Researcher: A proline in a surface loop of the target, a GNAT family N-acetyltransferase from Actinomycetes, sits among a cluster of side chains from this nanobody.

The target sequence is MTNGDQNNDGHGSTVVDAPDHNRYEIHVDGQRAGFAAYIDADNQRIFHHTVVDDQYSGRGLAGELVTAALSRTRDAGKRIVPVCSYVAKFVEKHHEFDDVVDPVTPAALEIAGAENK

The starting nanobody is EVQLVESGGGVVQPGGSLRLSCAASGFTFSSYQMYWYRQAAGIERELIAAISRGGYIVYVDSVKGRFTISRDNSENTMYLQMNSLRAEDTGLYYCARLLSSIYYGAGGYKLDLSWGQGTLVTVSS

Predicted complex (target, then binder):
Amino acid sequence: MTNGDQNNDGHGSTVVDAPDHNRYEIHVDGQRAGFAAYIDADNQRIFHHTVVDDQYSGRGLAGELVTAALSRTRDAGKRIVPVCSYVAKFVEKHHEFDDVVDPVTPAALEIAGAENK
Amino acid sequence: EVQLVESGGGVVQPGGSLRLSCAASGFTFSSYQMYWYRQAAGIERELIAAISRGGYIVYVDSVKGRFTISRDNSENTMYLQMNSLRAEDTGLYYCARLLSSIYYGAGGYKLDLSWGQGTLVTVSS
């Protein structure tokens, strides 16, 4: 195991924008290892599901994925709605996104639930 | 151990004002999104306003321009300033915090909230 900076591109992991699938994906050795799914509504990006496949667990990929997803969301001028528990816990600990995080409301949950049907 | 205690409710005439407070203890207040809900007789609790840990605010349409949510993280307290009160604003007002998870239940995603006991607001002539 190497130090935290070893989760860079030198480890074969890359976070890819997949807007046609409404998600950010993390790829390892050309294979999708996980994703952070969202729904856009107005200026909000509602993050509702985060997955990293079990075979890649313990490598810090979820943190790398969510860091990139939230950074790119902010750079795109969108606000973050952390419905998924991983993203919610992530923003509790990573305060650099506080100025672009919206409260999760019943309205946002209805939007997220409609997509999952 | 976690406590949310609402105060400031009372009886007021239409057009009047009230300021509600929610005193929080037993958790790191500054780390949580906070909410005001209200419940009229025979109706489910409804969201009134929400405030993120960074201070971003959402109101439901029926209270925009009349109610102001705010928080003071140094005092572990959230406030709701209610102006231009109407008879339909009558109800039990609850503060709530979002627990660390959203759960998926019957009817989709649900907020997992921790609630105070409520403070009664009555708007009558």
């Amino acid at each position: 195991m190497t130090n935290g900076d070893q989760n860079n591109d030198g480890h074969g992991s890359t976070v890819v924008d997949a807007p046609d699938h409404n998600r950010y994906e993390i790829h390892v050795d050309g294979q999708r290892a996980g994703f952070a799914a969202y729904i856009d509504a107005d200026n909000q990006r509602i993050f509702h599901h985060t997955v990293v496949d079990d075979q890649y667990s313990g490598r810090g990929l979820a943190g790398e994925l969510v860091t990139a997803a939230l950074s790119r969301t902010r750079d795109a001028g969108k606000r973050i709605v952390p419905v998924c528990s991983y993203v919610a816990k992530f923003v509790e600990k990573h305060h650099e996104f506080d100025d672009v995080v919206d409260p999760v409301t019943p309205a946002a949950l209805e939007i997220a639930g409609a997509e999952n049907k | 151990e976690v406590q949310l205690v609402e105060s400031g409710g009372g009886v007021v005439q239409p057009g009047g004002s009230l300021r509600l407070s929610c005193a929080a203890s037993g958790f790191t207040f500054s780390s949580y999104q906070m909410y005001w809900y209200r419940q009229a007789a025979g109706i489910e609790r409804e969201l009134i306003a929400a405030i993120s840990r960074g201070g971003y605010i959402v109101y439901v349409d029926s209270v925009k321009g009349r109610f102001t949510i705010s928080r003071d993280n140094s005092e572990n307290t959230m406030y709701l300033q209610m102006n231009s009160l109407r008879a339909e604003d009558t109800g039990l007002y609850y503060c709530a915090r979002l627990l660390s998870s959203i759960y998926y239940g019957a009817g989709g995603y649900k907020l997992d909230l921790s609630w105070g006991q409520g403070t009664l607001v009555t708007v009558s002539s």

How do the two meet?

Modeller: The structures and outcomes are computed, not measured, with each swap's effect inferred from how the predicted interface is rated. Numbering runs sequentially along each chain, not by an antibody scheme.

That proline is target P103, and binder Q33, A50, S52 and V58 gather around it. Binder Q33, Y35 and S52 hydrogen-bond to the backbone of the same loop. To one side, binder R53 reaches the helical target residues V91, E92, H95 and D98. To the other, CDR3 covers a largely nonpolar target patch that includes V83, V104 and L109. The starting design is the incumbent until a candidate outranks it, and each candidate is built on the incumbent.

Researcher: What does A50->I, in CDR2, do?

Modeller: The calculation strongly disfavors it. Alanine rests its methyl group against target P103, whereas with isoleucine the binder cannot be placed reliably. A branched side chain probably needs more room than the proline leaves, so alanine stays.

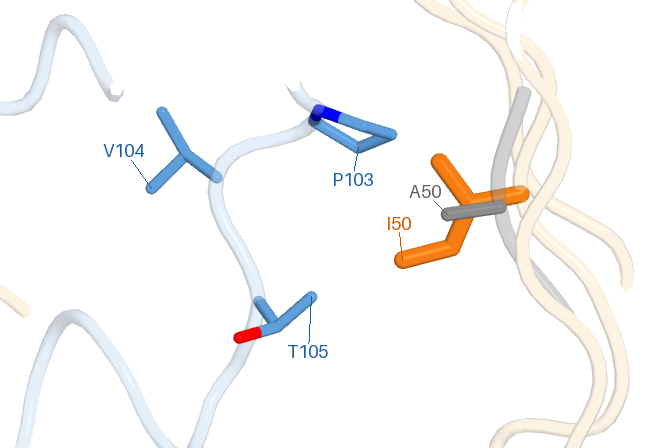
Binder A50->I beside target P103, V104 and T105, with the old side chain in gray, the new one in orange and target residues in blue. These views use one predicted model apiece and draw its polar contacts as dashes; a bond that most other predictions lack is treated as absent in the text.

Researcher: And Q33->L, in CDR1?

Modeller: It is expected to reduce affinity and is dropped. Glutamine lies against target P103 and hydrogen-bonds to the backbone of V104. The leucine candidate yields no dependable binding geometry. Leucine is similar in size but lacks the amide, so the missing hydrogen bond is a plausible cause.

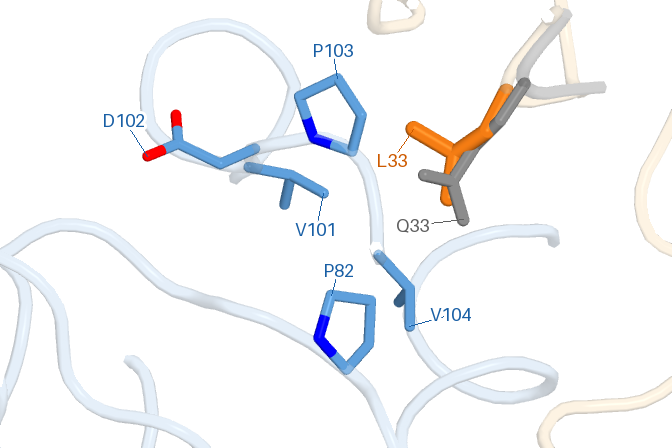
Binder Q33->L with target P82 and the loop from V101 to V104.

Researcher: What about S101->I, in CDR3?

Modeller: The modelled interaction gets much stronger, and this candidate becomes the incumbent. Serine makes no consistent contact, while isoleucine settles against target V83 and V104. Some contacts go elsewhere: binder Y35 stops packing against target V104, binder I102 leaves target V83, and binder S52 loses its hydrogen bond to target V101. Covering the valines with a nonpolar side chain seems to outweigh those losses.

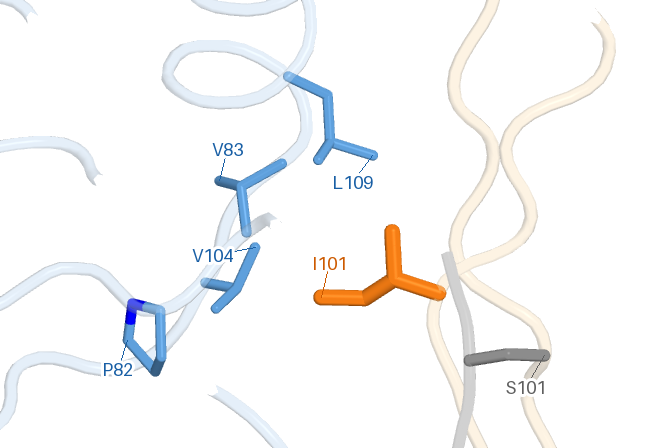
Binder S101->I with target P82, V83, V104 and L109.

Researcher: How does A50->Y/R53->P fare, with both swaps in CDR2?

Modeller: It is heavily disfavored, and the incumbent stands. In the incumbent, A50 touches target P103, while R53 packs against and hydrogen-bonds to target H95 and forms a salt bridge with D98. The candidate has no trustworthy placement. Tyrosine may crowd the target loop, and proline removes the positive charge and restricts the backbone, but their effects cannot be separated.

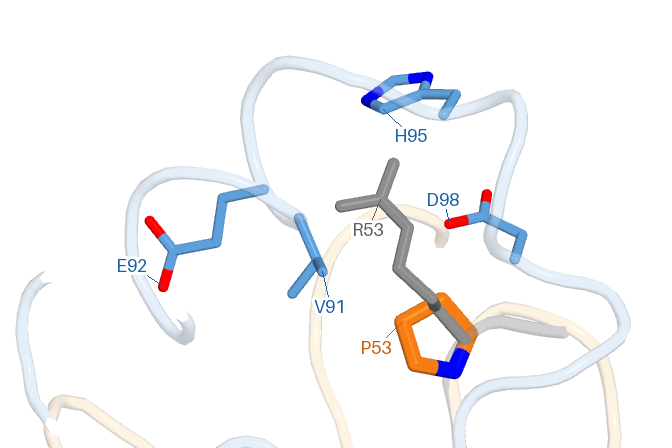
Binder R53->P, laid onto the earlier design's pose, with target V91, E92, H95 and D98.

Researcher: What happens with I51->T, between those positions?

Modeller: Predicted affinity is about the same, so isoleucine stays. Either residue only grazes target P103, which may explain the tolerance. Nearby, binder S52 regains its bond to the target V101 backbone, and binder Y56 exchanges its contacts with target D99 for packing against D102.

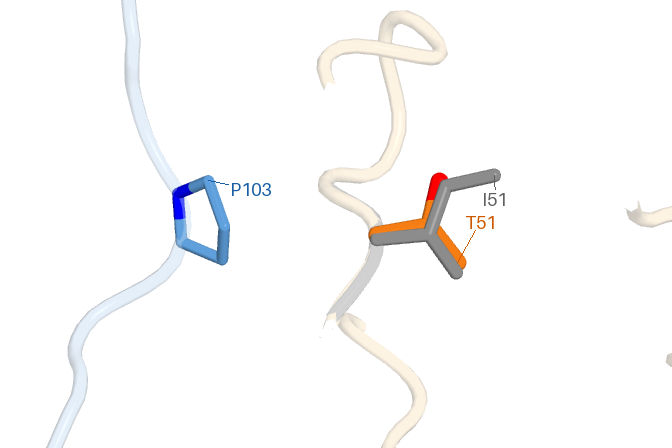
Binder I51->T near target P103.

Researcher: And V58->L/I101->V, in CDR2 and CDR3?

Modeller: The calculation has no real preference, and neither swap is kept. Binder V58 meets target P103 and T105, while leucine meets only P103. At binder position 101, the shorter valine just brushes target V83, V104 and L109. Binder Y56 again shifts from target D99 to D102. The thinner packing carries no clear cost in this pair, which the contacts do not readily explain.

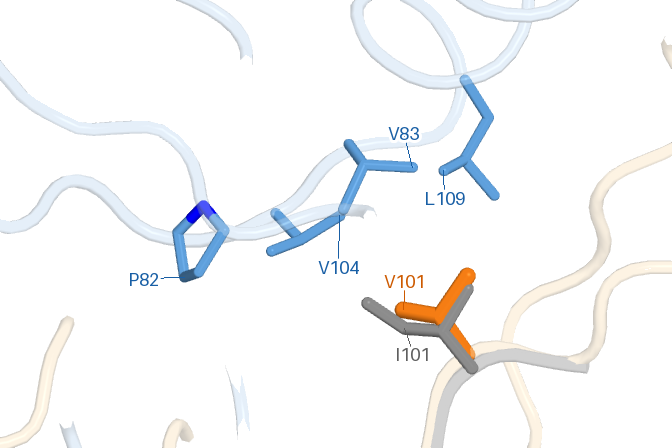
Binder I101->V with target P82, V83, V104 and L109.

Researcher: What does Y109->R do in the binder's CDR3?

Modeller: It is expected to reduce affinity sharply, so tyrosine is retained. Tyrosine spreads over target V83, L109, A112 and G113, and hydrogen-bonds to N116 and the backbone of H48. Arginine keeps the backbone bond and lies against H48, V83 and L109, but loses A112, G113 and N116. That stretch of helix appears to suit a broad aromatic ring better than a flexible, charged chain.

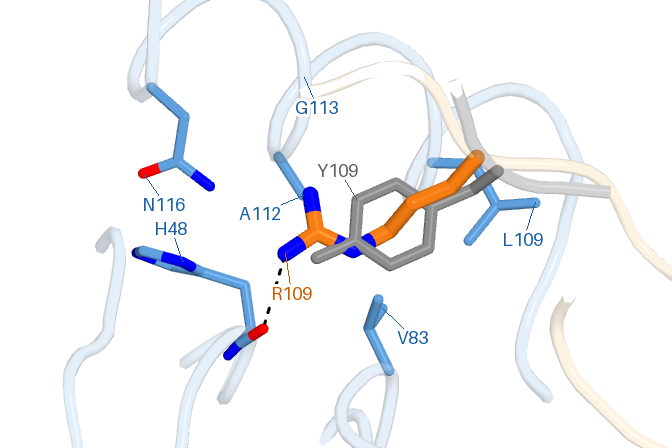
Binder Y109->R with target H48, V83, L109, A112, G113 and N116.

Researcher: And G54->S, in CDR2?

Modeller: The modelled interaction is essentially unchanged, and glycine remains. Glycine scarcely reaches target D98, whereas serine rests against it and hydrogen-bonds to its backbone. Meanwhile binder Y56 gives up its packing and backbone bond at target D99 and touches D102. The gains and losses may simply cancel.

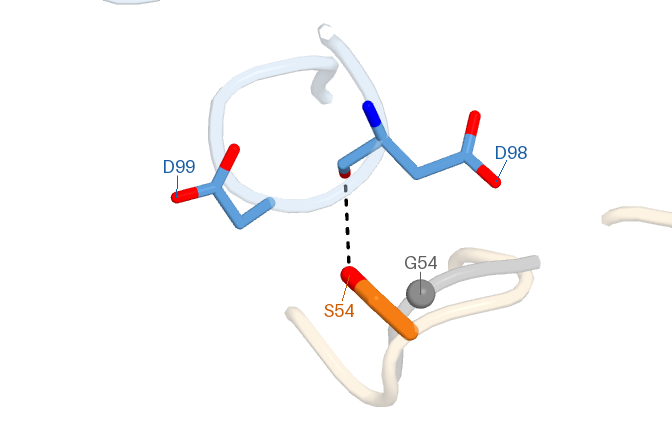
Binder G54->S with target D98 and D99.

Researcher: How about F29->L/Y56->F, in CDR1 and CDR2?

Modeller: The pair is favored by the calculation, and both swaps enter the incumbent. Binder position 29 has no persistent target contact with either residue. At 56, removing the hydroxyl preserves packing against target R79 but ends the contacts with D99, including the backbone hydrogen bond. Binder S52 recovers its bond to target V101, though that also happens with I51->T without benefit. The contacts leave the gain unexplained, and neither swap can take the credit alone.

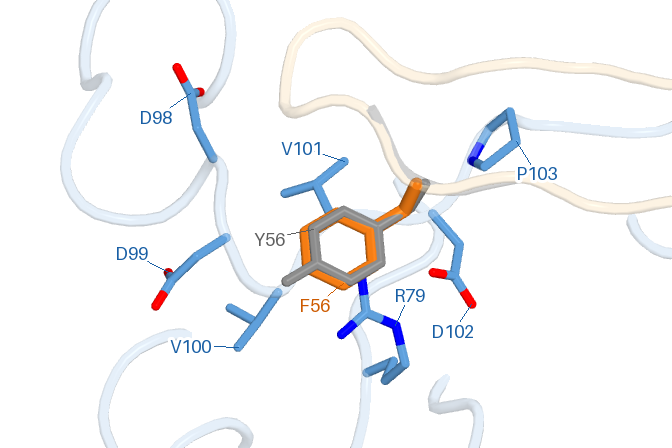
Binder Y56->F with target R79 and the stretch from D98 to P103.

Researcher: What comes of I51->F/G107->P, in CDR2 and CDR3?

Modeller: The modelled interaction gets weaker, so the pair is set aside. Binder position 51 still only skims target P103. Glycine at 107 lightly touches target G113, N116 and K117, and proline is similarly marginal at G113 and A114. Binder R53 also stops packing against target E92. Added bulk in CDR2 or a stiffer CDR3 could be responsible.

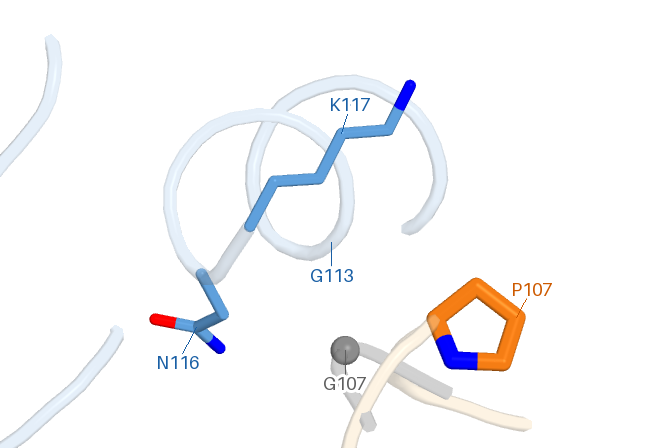
Binder G107->P with target G113, N116 and K117.

Researcher: And A50->D/S52->Y, both in CDR2?

Modeller: Predicted affinity falls steeply, and the incumbent is unchanged. Both original residues sit against target P103, and serine also bonds to the backbone of target V101. The prediction cannot settle on an arrangement for the candidate. A charge buried beside the proline, or a ring in serine's small space, could each be disruptive.

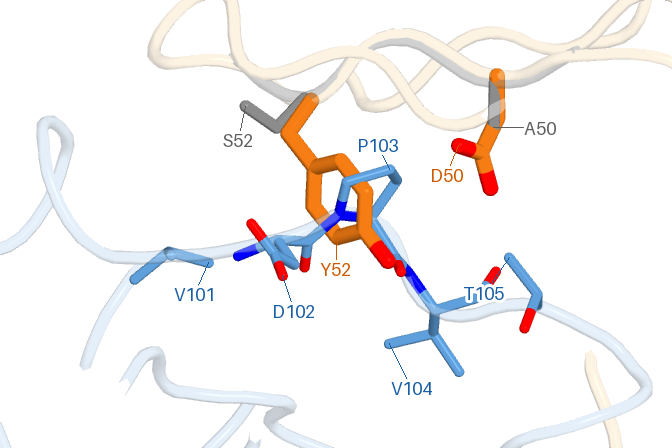
Binder A50->D/S52->Y, laid onto the earlier design's pose, with the target loop from V101 to T105.

Researcher: What does F56->Q do in CDR2?

Modeller: It is expected to enhance affinity, and it makes the new incumbent. Phenylalanine leans on target R79. Glutamine instead lies along target D99 and V101 and hydrogen-bonds to the D99 backbone. Tyrosine can make that bond too, so the bond alone is an unlikely explanation. This charged edge of the site may prefer a slimmer, polar side chain to a ring.

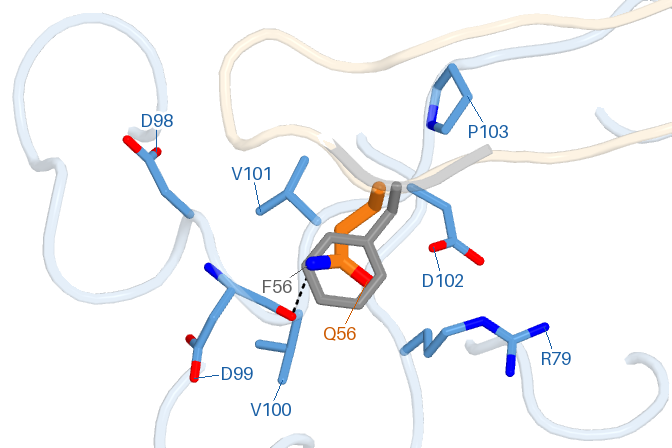
Binder F56->Q with target R79 and residues D98 to P103.

Researcher: And Q56->S at the same position?

Modeller: The two come out about level, so glutamine stays. Serine replaces the contacts at target D99 and V101 with hydrogen bonds to R79 and D102. That fits the idea that polar, nonaromatic residues have alternative partners here.

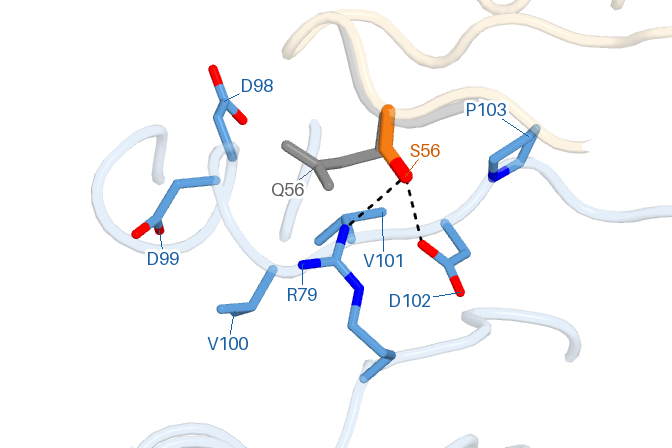
Binder Q56->S with target R79 and residues D98 to P103.

Researcher: How does Q33->V/A50->W fare, across CDR1 and CDR2?

Modeller: The calculation disfavors it by a wide margin, and neither swap is carried forward. The original residues both meet target P103, and glutamine bonds to the V104 backbone. No credible complex emerges for the candidate. Valine's side chain cannot form that bond and tryptophan is probably too large, which agrees with the single swaps at these positions.

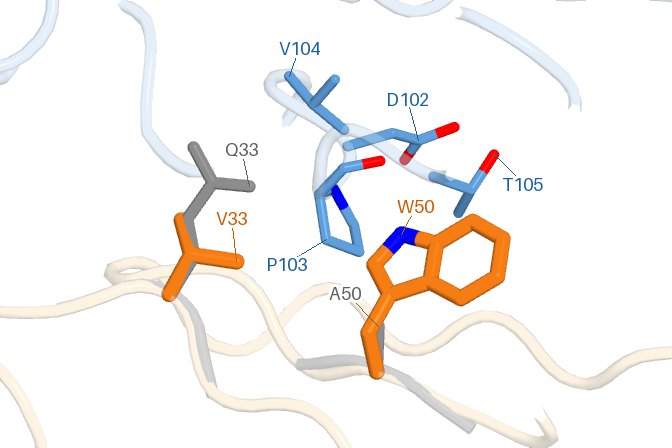
Binder Q33->V/A50->W, laid onto the earlier design's pose, with target D102, P103, V104 and T105.

Researcher: What about G107->N, in CDR3?

Modeller: Expected affinity hardly moves, and glycine is kept. Glycine only brushes target G113 and N116, and asparagine finds no lasting partner, so this position probably lies at the fringe of the interface.

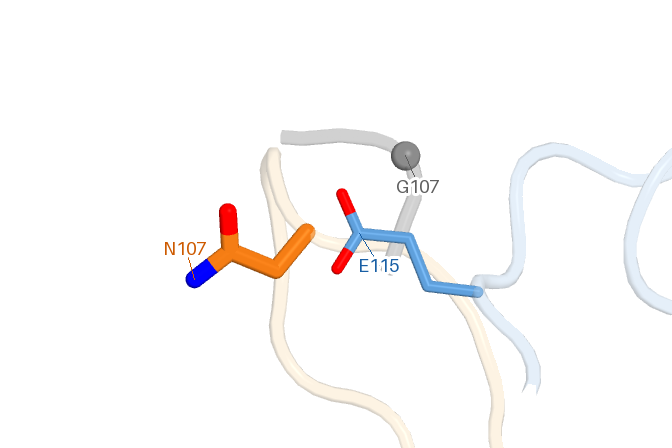
Binder G107->N near target E115, with the old binder laid onto the new pose.

Researcher: Which design ranks highest overall?

Modeller: The one carrying F29->L/Y56->Q/S101->I. The calculation strongly favors it over the start and predicts its interface with confidence.

Its sequence is EVQLVESGGGVVQPGGSLRLSCAASGFTLSSYQMYWYRQAAGIERELIAAISRGGQIVYVDSVKGRFTISRDNSENTMYLQMNSLRAEDTGLYYCARLLSIIYYGAGGYKLDLSWGQGTLVTVSS

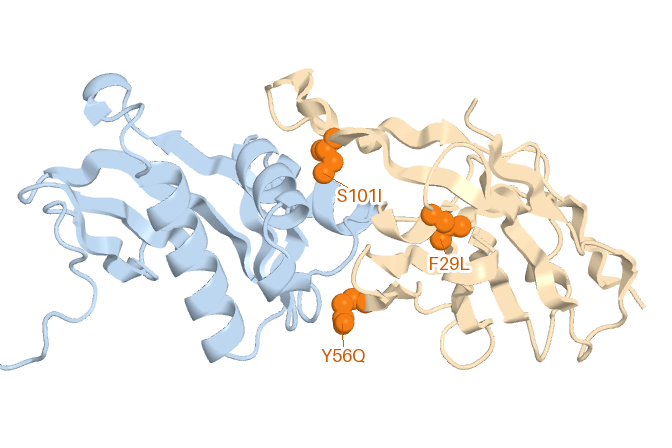
The whole final complex, with the target in pale blue, the binder in pale orange and the side chains from F29->L/Y56->Q/S101->I as orange spheres.

Researcher: So what does this target want from a binder?

Modeller: The predictions favor a close fit around target P103, with a small alanine at binder position 50 and with binder Q33, Y35 and S52 hydrogen-bonding to the loop's backbone. In CDR3 they favor a nonpolar side chain such as isoleucine at 101 against target V83 and V104, and tyrosine at 109 across the neighboring helix. At binder position 56, glutamine or serine is preferred to an aromatic ring. Binder L47, R53 and L111 also line the interface, though no candidate isolates their contributions, or those of Y35 and S52.

The predictions argue against bulk at binder position 50, a nonpolar residue at 33 and arginine at 109. Aspartate at 50, tyrosine at 52, phenylalanine at 51 and proline at 53 or 107 appear only in disfavored pairs, so the case against each is less certain.